Interviewer: The starting design is an 87-residue minibinder against the damage-inducible protein DinB from the FCB group. How does it sit?

Target sequence: MTLADRYRRWFEFEQDAHARVLASLDTVSLKNRDEQAFLESVELYAHMMSARLFWLYRFGVTELGPKGLFPTGVSLEELEDVAADTHATWADYLDRLDQAELDRIFEYKSEEGEVYSNSVEDILTQLFHHSAYHRGQIASRLKSLGGTPEPTDFVFWARTQVG

Starting design: GPLKSPDFWKYMLKITQQIRKALLEPEKQEIIKKKAAMTEEEFTVDDIKIVIKLVLPGIDENVLNQVAKIAKKKGFLESLKKLYAEV

A model of the two together, with the target as the first chain:
């Protein structure tokens, strides 16, 4: 298994994790969906998608980036479409991923004008950690609203039932 | 082929959204009420299939069978009771 195969595998896990989170949002009763914690959960989900699309834009894979890193006013129905589009775009890039691409260093400018550089490998690692961080924030909020968030532990996805 | 986990969750999201819509229709609400009133011992995979077909009548039978079996293991009755309680 190559290092590129590991990132393809991690992306496969996150497709499952993101689908679980989306279903988890729907476990919050309709009467609680105007609460700030619910609105923030939707925005954090949208942010996870926007962050992934933003890095594809920075990588030069797409000509246009997301409209914003912190979208607001996105419906639950729209999140499903956003997730599907994000997955499709990332699947195309990851299918061609190899060690040379993982080793590629690119420079970028922060919103404050500072210049940074990172390997593609470090950015893919960051996206994995970044999404886990936000899934935790979402799960906590959904629980406070009487929802039933699905676990998104990597080991639960990766394990094989024996017998 | 076997249903992959992300597809199961996409179906579950669709199903629960359609159950909420079905609960606005008296005839469908009554059917869901009867299923939600069952005990875990009474509630079977076939009962789940009835609910899913009620709200997604065009669903592929192979997909239906797989979704229903997994949903049973995931505690679909508890979810159904919670959805009905919003009525």
């Amino acid at each position: 298994m190559t290092l590129a195969d590991r990132y393809r595998r991690w992306f496969e896990f996150e497709q499952d994790a993101h689908a679980r989170v989306l279903a988890s949002l729907d476990t919050v009763s309709l009467k609680n969906r105007d609460e700030q914690a619910f609105l923030e959960s939707v925005e954090l989900y949208a942010h996870m998608m926007s962050a992934r699309l933003f890095w594809l834009y920075r990588f030069g894979v797409t000509e246009l980036g997301p409209k914003g890193l912190f979208p607001t006013g996105v419906s639950l129905e729209e999140l499903e479409d956003v997730a599907a589009d994000t997955h499709a775009t990332w699947a195309d890039y990851l299918d061609r991923l190899d060690q040379a691409e993982l080793d590629r260093i690119f420079e970028y400018k922060s919103e404050e004008g500072e210049v940074y550089s990172n390997s593609v490998e470090d950015i893919l690692t960051q996206l994995f950690h970044h999404s886990a961080y936000h899934r935790g924030q979402i799960a906590s909020r959904l629980k406070s609203l009487g929802g039933t968030p699905e676990p998104t532990d990597f080991v639960f996805w990766a394990r094989t039932q024996v017998g | 082929g076997p249903l992959k986990s992300p597809d199961f969750w996409k179906y579950m999201l669709k199903i629960t959204q359609q159950i909420r819509k079905a609960l606005l229709e008296p005839e469908k609400q009554e059917i869901i009420k009867k299923k939600a009133a069952m005990t875990e011992e009474e509630f079977t995979v076939d009962d789940i299939k009835i609910v899913i077909k009620l709200v997604l009548p065009g669903i592929d039978e192979n997909v239906l069978n797989q979704v229903a079996k997994i949903a049973k293991k995931k505690g679909f009755l508890e979810s159904l009771k919670k959805l009905y309680a919003e009525v």

Designer: The structures here are models, so every effect on binding is a prediction rather than a measurement. The binder lays helix 1 against a largely helical face of the target. Its S5 hydrogen-bonds to target D16, and its P6 rests on target Q15 and D16. Further along, binder W9 covers target A19, R20, A23 and E150, and binder L13 touches target L22 and D26. Binder T16 and R20 both bond to that D26. From helix 5, binder E86 reaches target S29.

Interviewer: Take Q17K, in binder helix 1. What does it do?

Designer: It is predicted to be deleterious. Glutamine only grazes target D26 and L76, yet with lysine the binder has no reliable placement. Such light contacts do not explain the loss. The starting design remains the parent, the design each trial builds on and is compared with.

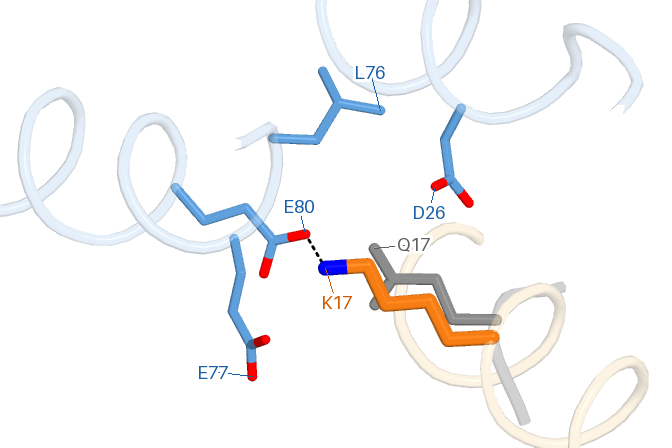
Q17K near target D26, L76, E77 and E80, with the old side chain gray, the new one orange and target residues blue. Only one of the repeated predictions is pictured each time, with dashes for its possible hydrogen bonds; the text follows the consensus of the predictions, so the two can differ.

Interviewer: What about R20K together with E86A?

Designer: The pair is predicted to be strongly deleterious, leaving the binding mode uncertain. In the parent, binder R20 forms a salt bridge with target D26, hydrogen-bonds to its backbone and lies against target L30, despite the like charge of target R33 nearby. Lysine keeps the charge but offers fewer hydrogen-bonding options, while alanine shortens the side chain touching target S29. Either could be responsible.

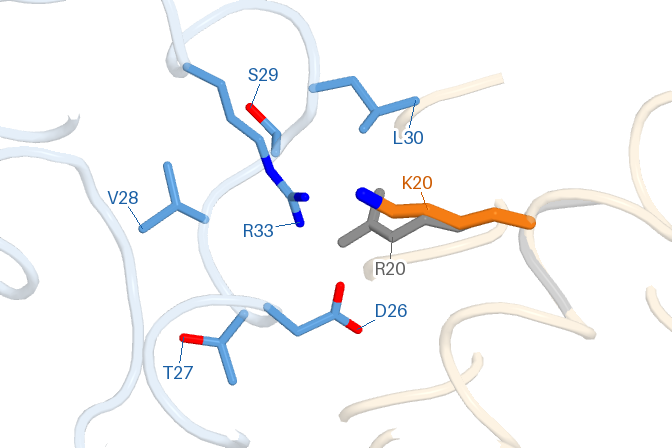
R20K overlaid on the parent's pose, near target D26, L30 and R33.

Interviewer: And Q17V with E86M?

Designer: Deleterious, by prediction, and no dependable pose emerges. Both substitutions replace polar groups with hydrophobic ones, beside target D26 and S29 respectively. Those polar neighbors may suit them poorly, and valine is also less comfortable in a helix.

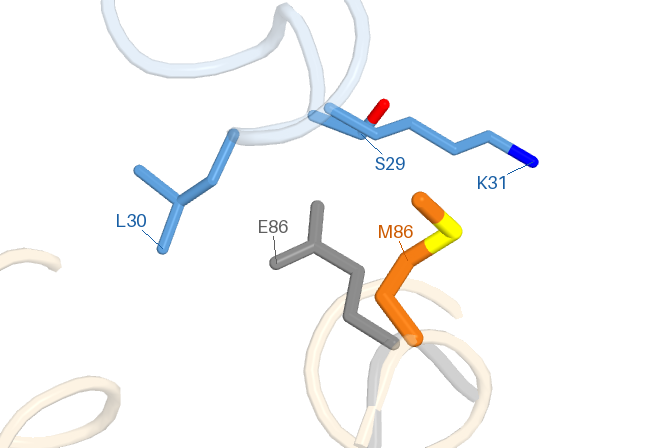
E86M overlaid on the parent's pose, near target S29, L30 and K31.

Interviewer: How do W9R and T16Y fare in helix 1?

Designer: Together they are predicted to be highly deleterious. The binder gives up the broad ring lying over target A19 and A23, and puts a positive charge near target R20. It also trades the small threonine bonded to target D26 for a bulky tyrosine. The variant cannot be placed with confidence, so both explanations are inferences.

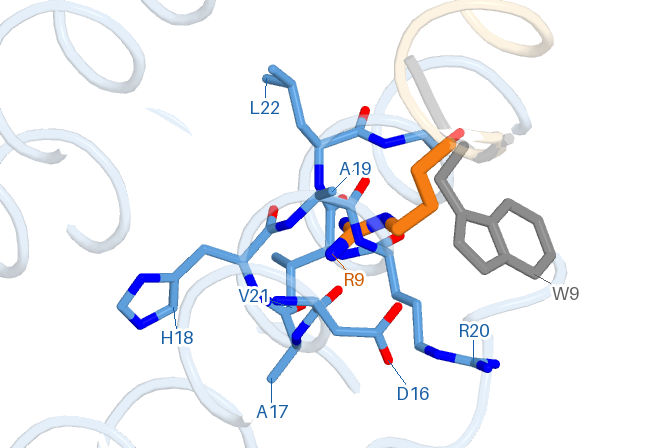
W9R overlaid on the parent's pose, near target A19, R20 and A23.

Interviewer: What happens with P6V, near the start of that helix?

Designer: This substitution is predicted to be strongly beneficial. Valine keeps proline's packing against target Q15 and D16 and adds a hydrogen bond from its backbone to D16. Proline has no backbone NH to donate, so freeing that group plausibly explains the gain. Binder L13 also picks up a contact with target E80. The P6V design becomes the parent.

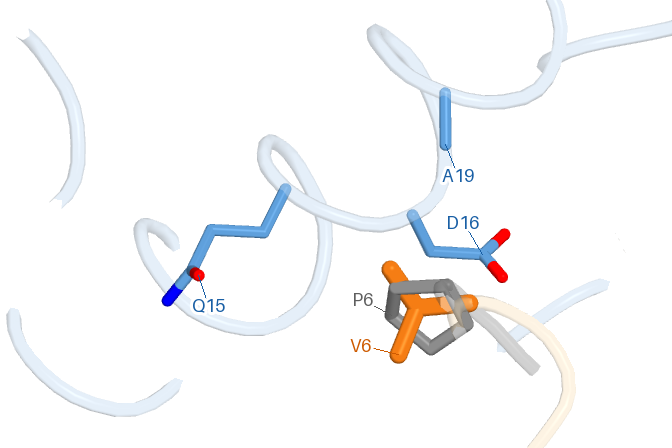
P6V beside target Q15, D16 and A19.

Interviewer: How about K74F, in helix 4, with E86D?

Designer: That combination is predicted to be deleterious. In this parent, binder K74 makes a salt bridge with target E150, though it also lies near target R20. Phenylalanine merely rests against E150. At binder position 86, aspartate keeps glutamate's bond to the backbone of target L30 and adds one to S29, but loses the packing on L30. Binder T16 gains some packing on target D26. The lost salt bridge is a plausible cause, but it is not isolated.

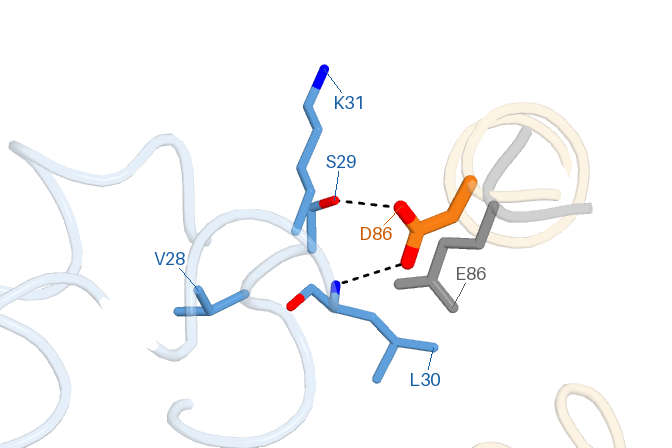
E86D beside target S29, L30 and K31.

Interviewer: What comes of Q17Y plus K82R?

Designer: A strongly deleterious effect is predicted, with no trustworthy pose. Binder Q17 only brushes target D26 and E80, while binder K82, in helix 5, hydrogen-bonds to target T148. Tyrosine's bulk or arginine's different geometry might disturb the fit.

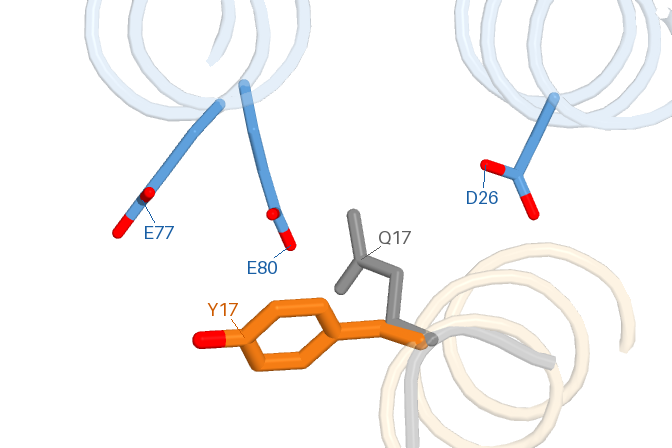
Q17Y overlaid on the parent's pose, near target D26, E77 and E80.

Interviewer: Suppose R20K is paired with E86N.

Designer: That is predicted to be severely deleterious, and the binder's position becomes unclear. Asparagine can still hydrogen-bond near target S29 and L30, but it is shorter and uncharged. Both R20K pairings fare badly, which suggests that charge alone cannot replace arginine's hold on target D26, although binder position 86 changes in each.

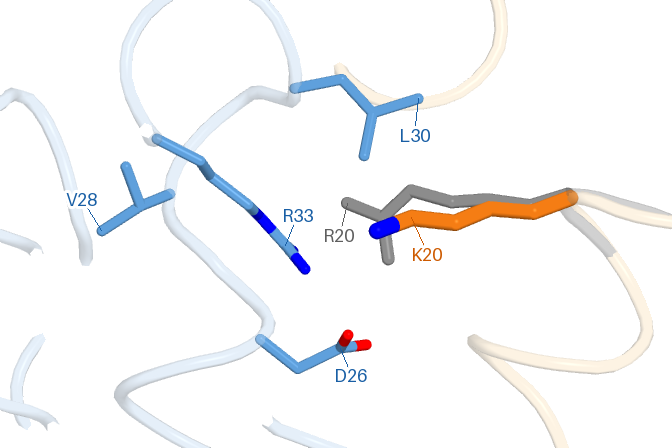
R20K overlaid on the parent's pose, near target D26, V28, L30 and R33.

Interviewer: And Q17L alongside K74E?

Designer: The prediction is again strongly deleterious, without a settled pose. Leucine puts a hydrophobic group near acidic target D26 and E80. Glutamate replaces the lysine paired with target E150, which could turn attraction into repulsion. The two effects cannot be separated.

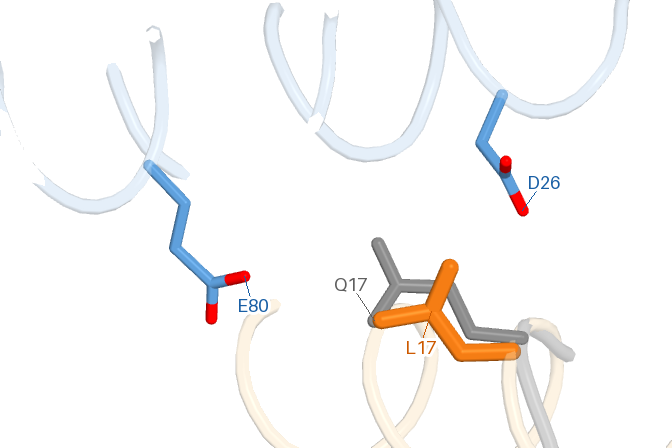
Q17L overlaid on the parent's pose, near target D26 and E80.

Interviewer: What does R20E do by itself?

Designer: It is predicted to be strongly deleterious. An acid might seem to suit nearby target R33, but it cannot keep arginine's salt bridge or backbone bond with target D26, and would probably repel that residue. No convincing pose remains. This single substitution suggests that pairing with D26 matters more than relieving the like charge near R33.

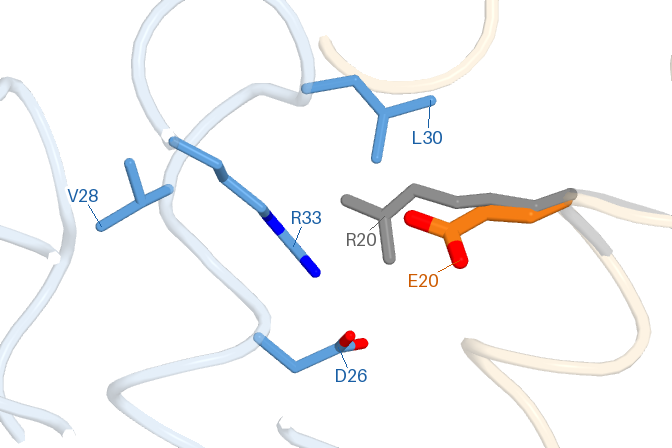
R20E overlaid on the parent's pose, near target D26, L30 and R33.

Interviewer: What if V6L accompanies R20E?

Designer: That too is predicted to be highly deleterious, with the placement unresolved. Leucine is larger than the valine against target Q15 and D16. Since R20E alone already does comparable damage, the trial says little about leucine.

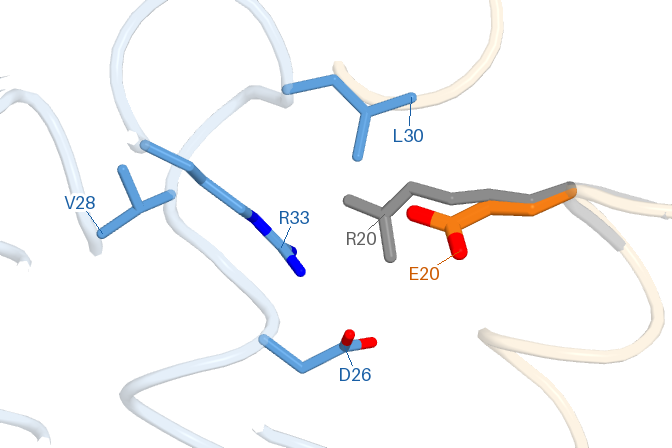
R20E from the V6L pairing, overlaid on the parent's pose near target D26, L30 and R33.

Interviewer: How does V6T with E86D turn out?

Designer: It is predicted to be deleterious. Threonine keeps valine's contacts and adds a hydrogen bond to target D16, and aspartate adds one to target S29. Meanwhile, binder L13 loses touch with target E80. The contacts give no clear explanation, but extra hydrogen bonds need not help, since polar groups must shed water to form them.

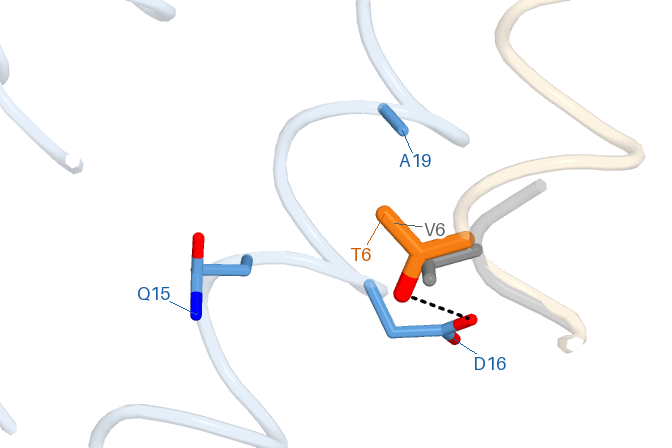
V6T beside target Q15, D16 and A19.

Interviewer: And T16R with E86D?

Designer: This pair is predicted to be beneficial. Where threonine offers target D26 a hydrogen bond, arginine forms a salt bridge, bonds to its backbone and packs against both D26 and T27. Aspartate adds its bond to target S29 while keeping the L30 contacts. Because E86D also appears in two losing pairs, T16R is the likelier contributor, but neither is tested alone. Both are carried into the new parent.

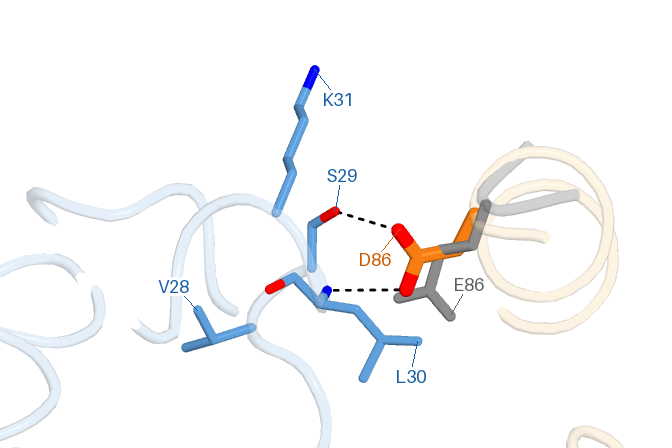
E86D beside target V28, S29, L30 and K31.

Interviewer: What about L13A and Q17M in helix 1?

Designer: They are predicted to be strongly deleterious. Binder L13 lies against target L22 and D26, whereas alanine touches L22 and A23 and no longer reaches D26. Methionine exchanges glutamine's faint contacts for packing on target L76. Shrinking the leucine may leave a gap, though the methionine could also be at fault.

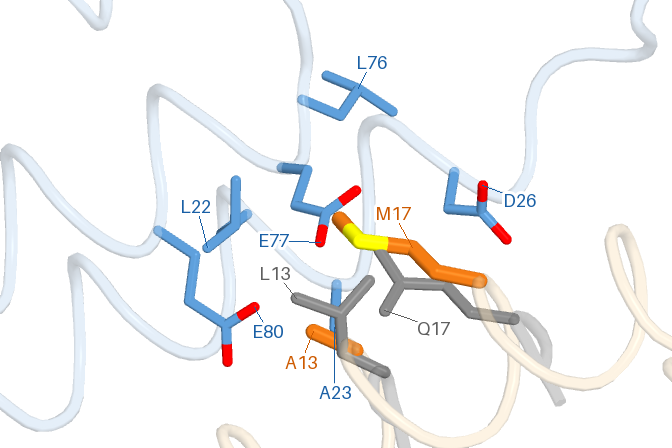
L13A and Q17M near target L22, A23, D26, L76 and E80.

Interviewer: What is the effect of D86V?

Designer: On its own, it is predicted to be highly deleterious. Valine still touches target S29, but the hydrogen bonds to S29 and the L30 backbone disappear, as does the packing on L30. This target loop appears to favor a polar hydrogen-bond acceptor.

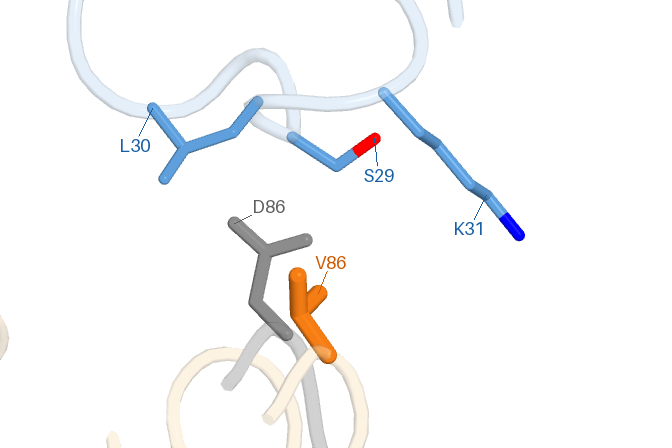
D86V beside target S29, L30 and K31.

Interviewer: And R16D combined with D86E?

Designer: The outcome is predicted to be strongly deleterious, with no reliable pose. Aspartate removes arginine's bonds to target D26 and sets acid against acid. Glutamate at binder position 86 works in earlier parents, so the charge reversal is the more probable cause.

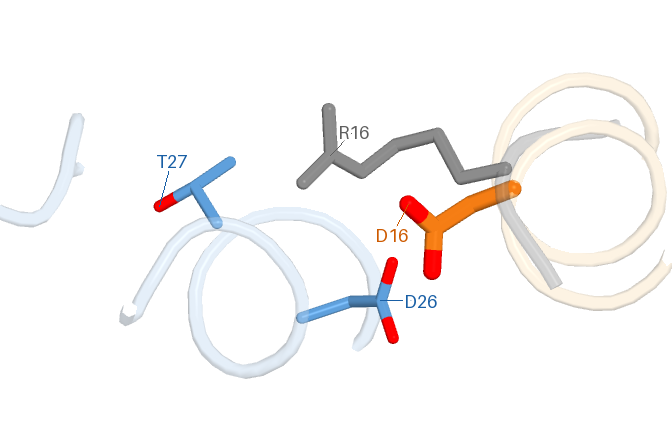
R16D overlaid on the parent's pose, near target D26 and T27.

Interviewer: Which design comes out best overall?

Designer: The one carrying P6V, T16R and E86D. It is predicted to bind far better than the starting design, with a confidently modeled interface.

Final design: GPLKSVDFWKYMLKIRQQIRKALLEPEKQEIIKKKAAMTEEEFTVDDIKIVIKLVLPGIDENVLNQVAKIAKKKGFLESLKKLYADV

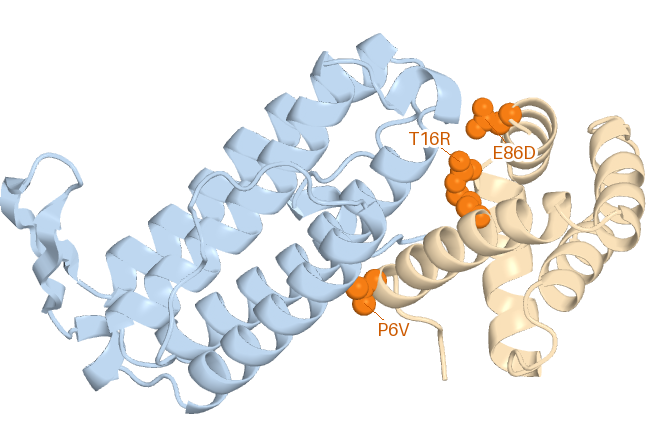
The final complex, with the target pale blue, the binder pale orange and side chains that differ from the start as orange spheres.

Interviewer: So what does this target want from a binder?

Designer: The predictions favor arginines at binder positions 16 and 20, converging on target D26, and valine at 6, with its backbone free to bond to target D16 alongside binder S5. They also favor an acid at binder position 86 to meet target S29 and L30. Less directly, because the evidence comes from paired substitutions, they support large hydrophobic side chains like W9 and L13 over target A19, L22 and A23, and binder K74 opposite target E150. They argue against acids facing target D26, a hydrophobic residue at binder position 86, and assuming that a light contact is free to change, since every trial replacing binder Q17 is predicted to be deleterious.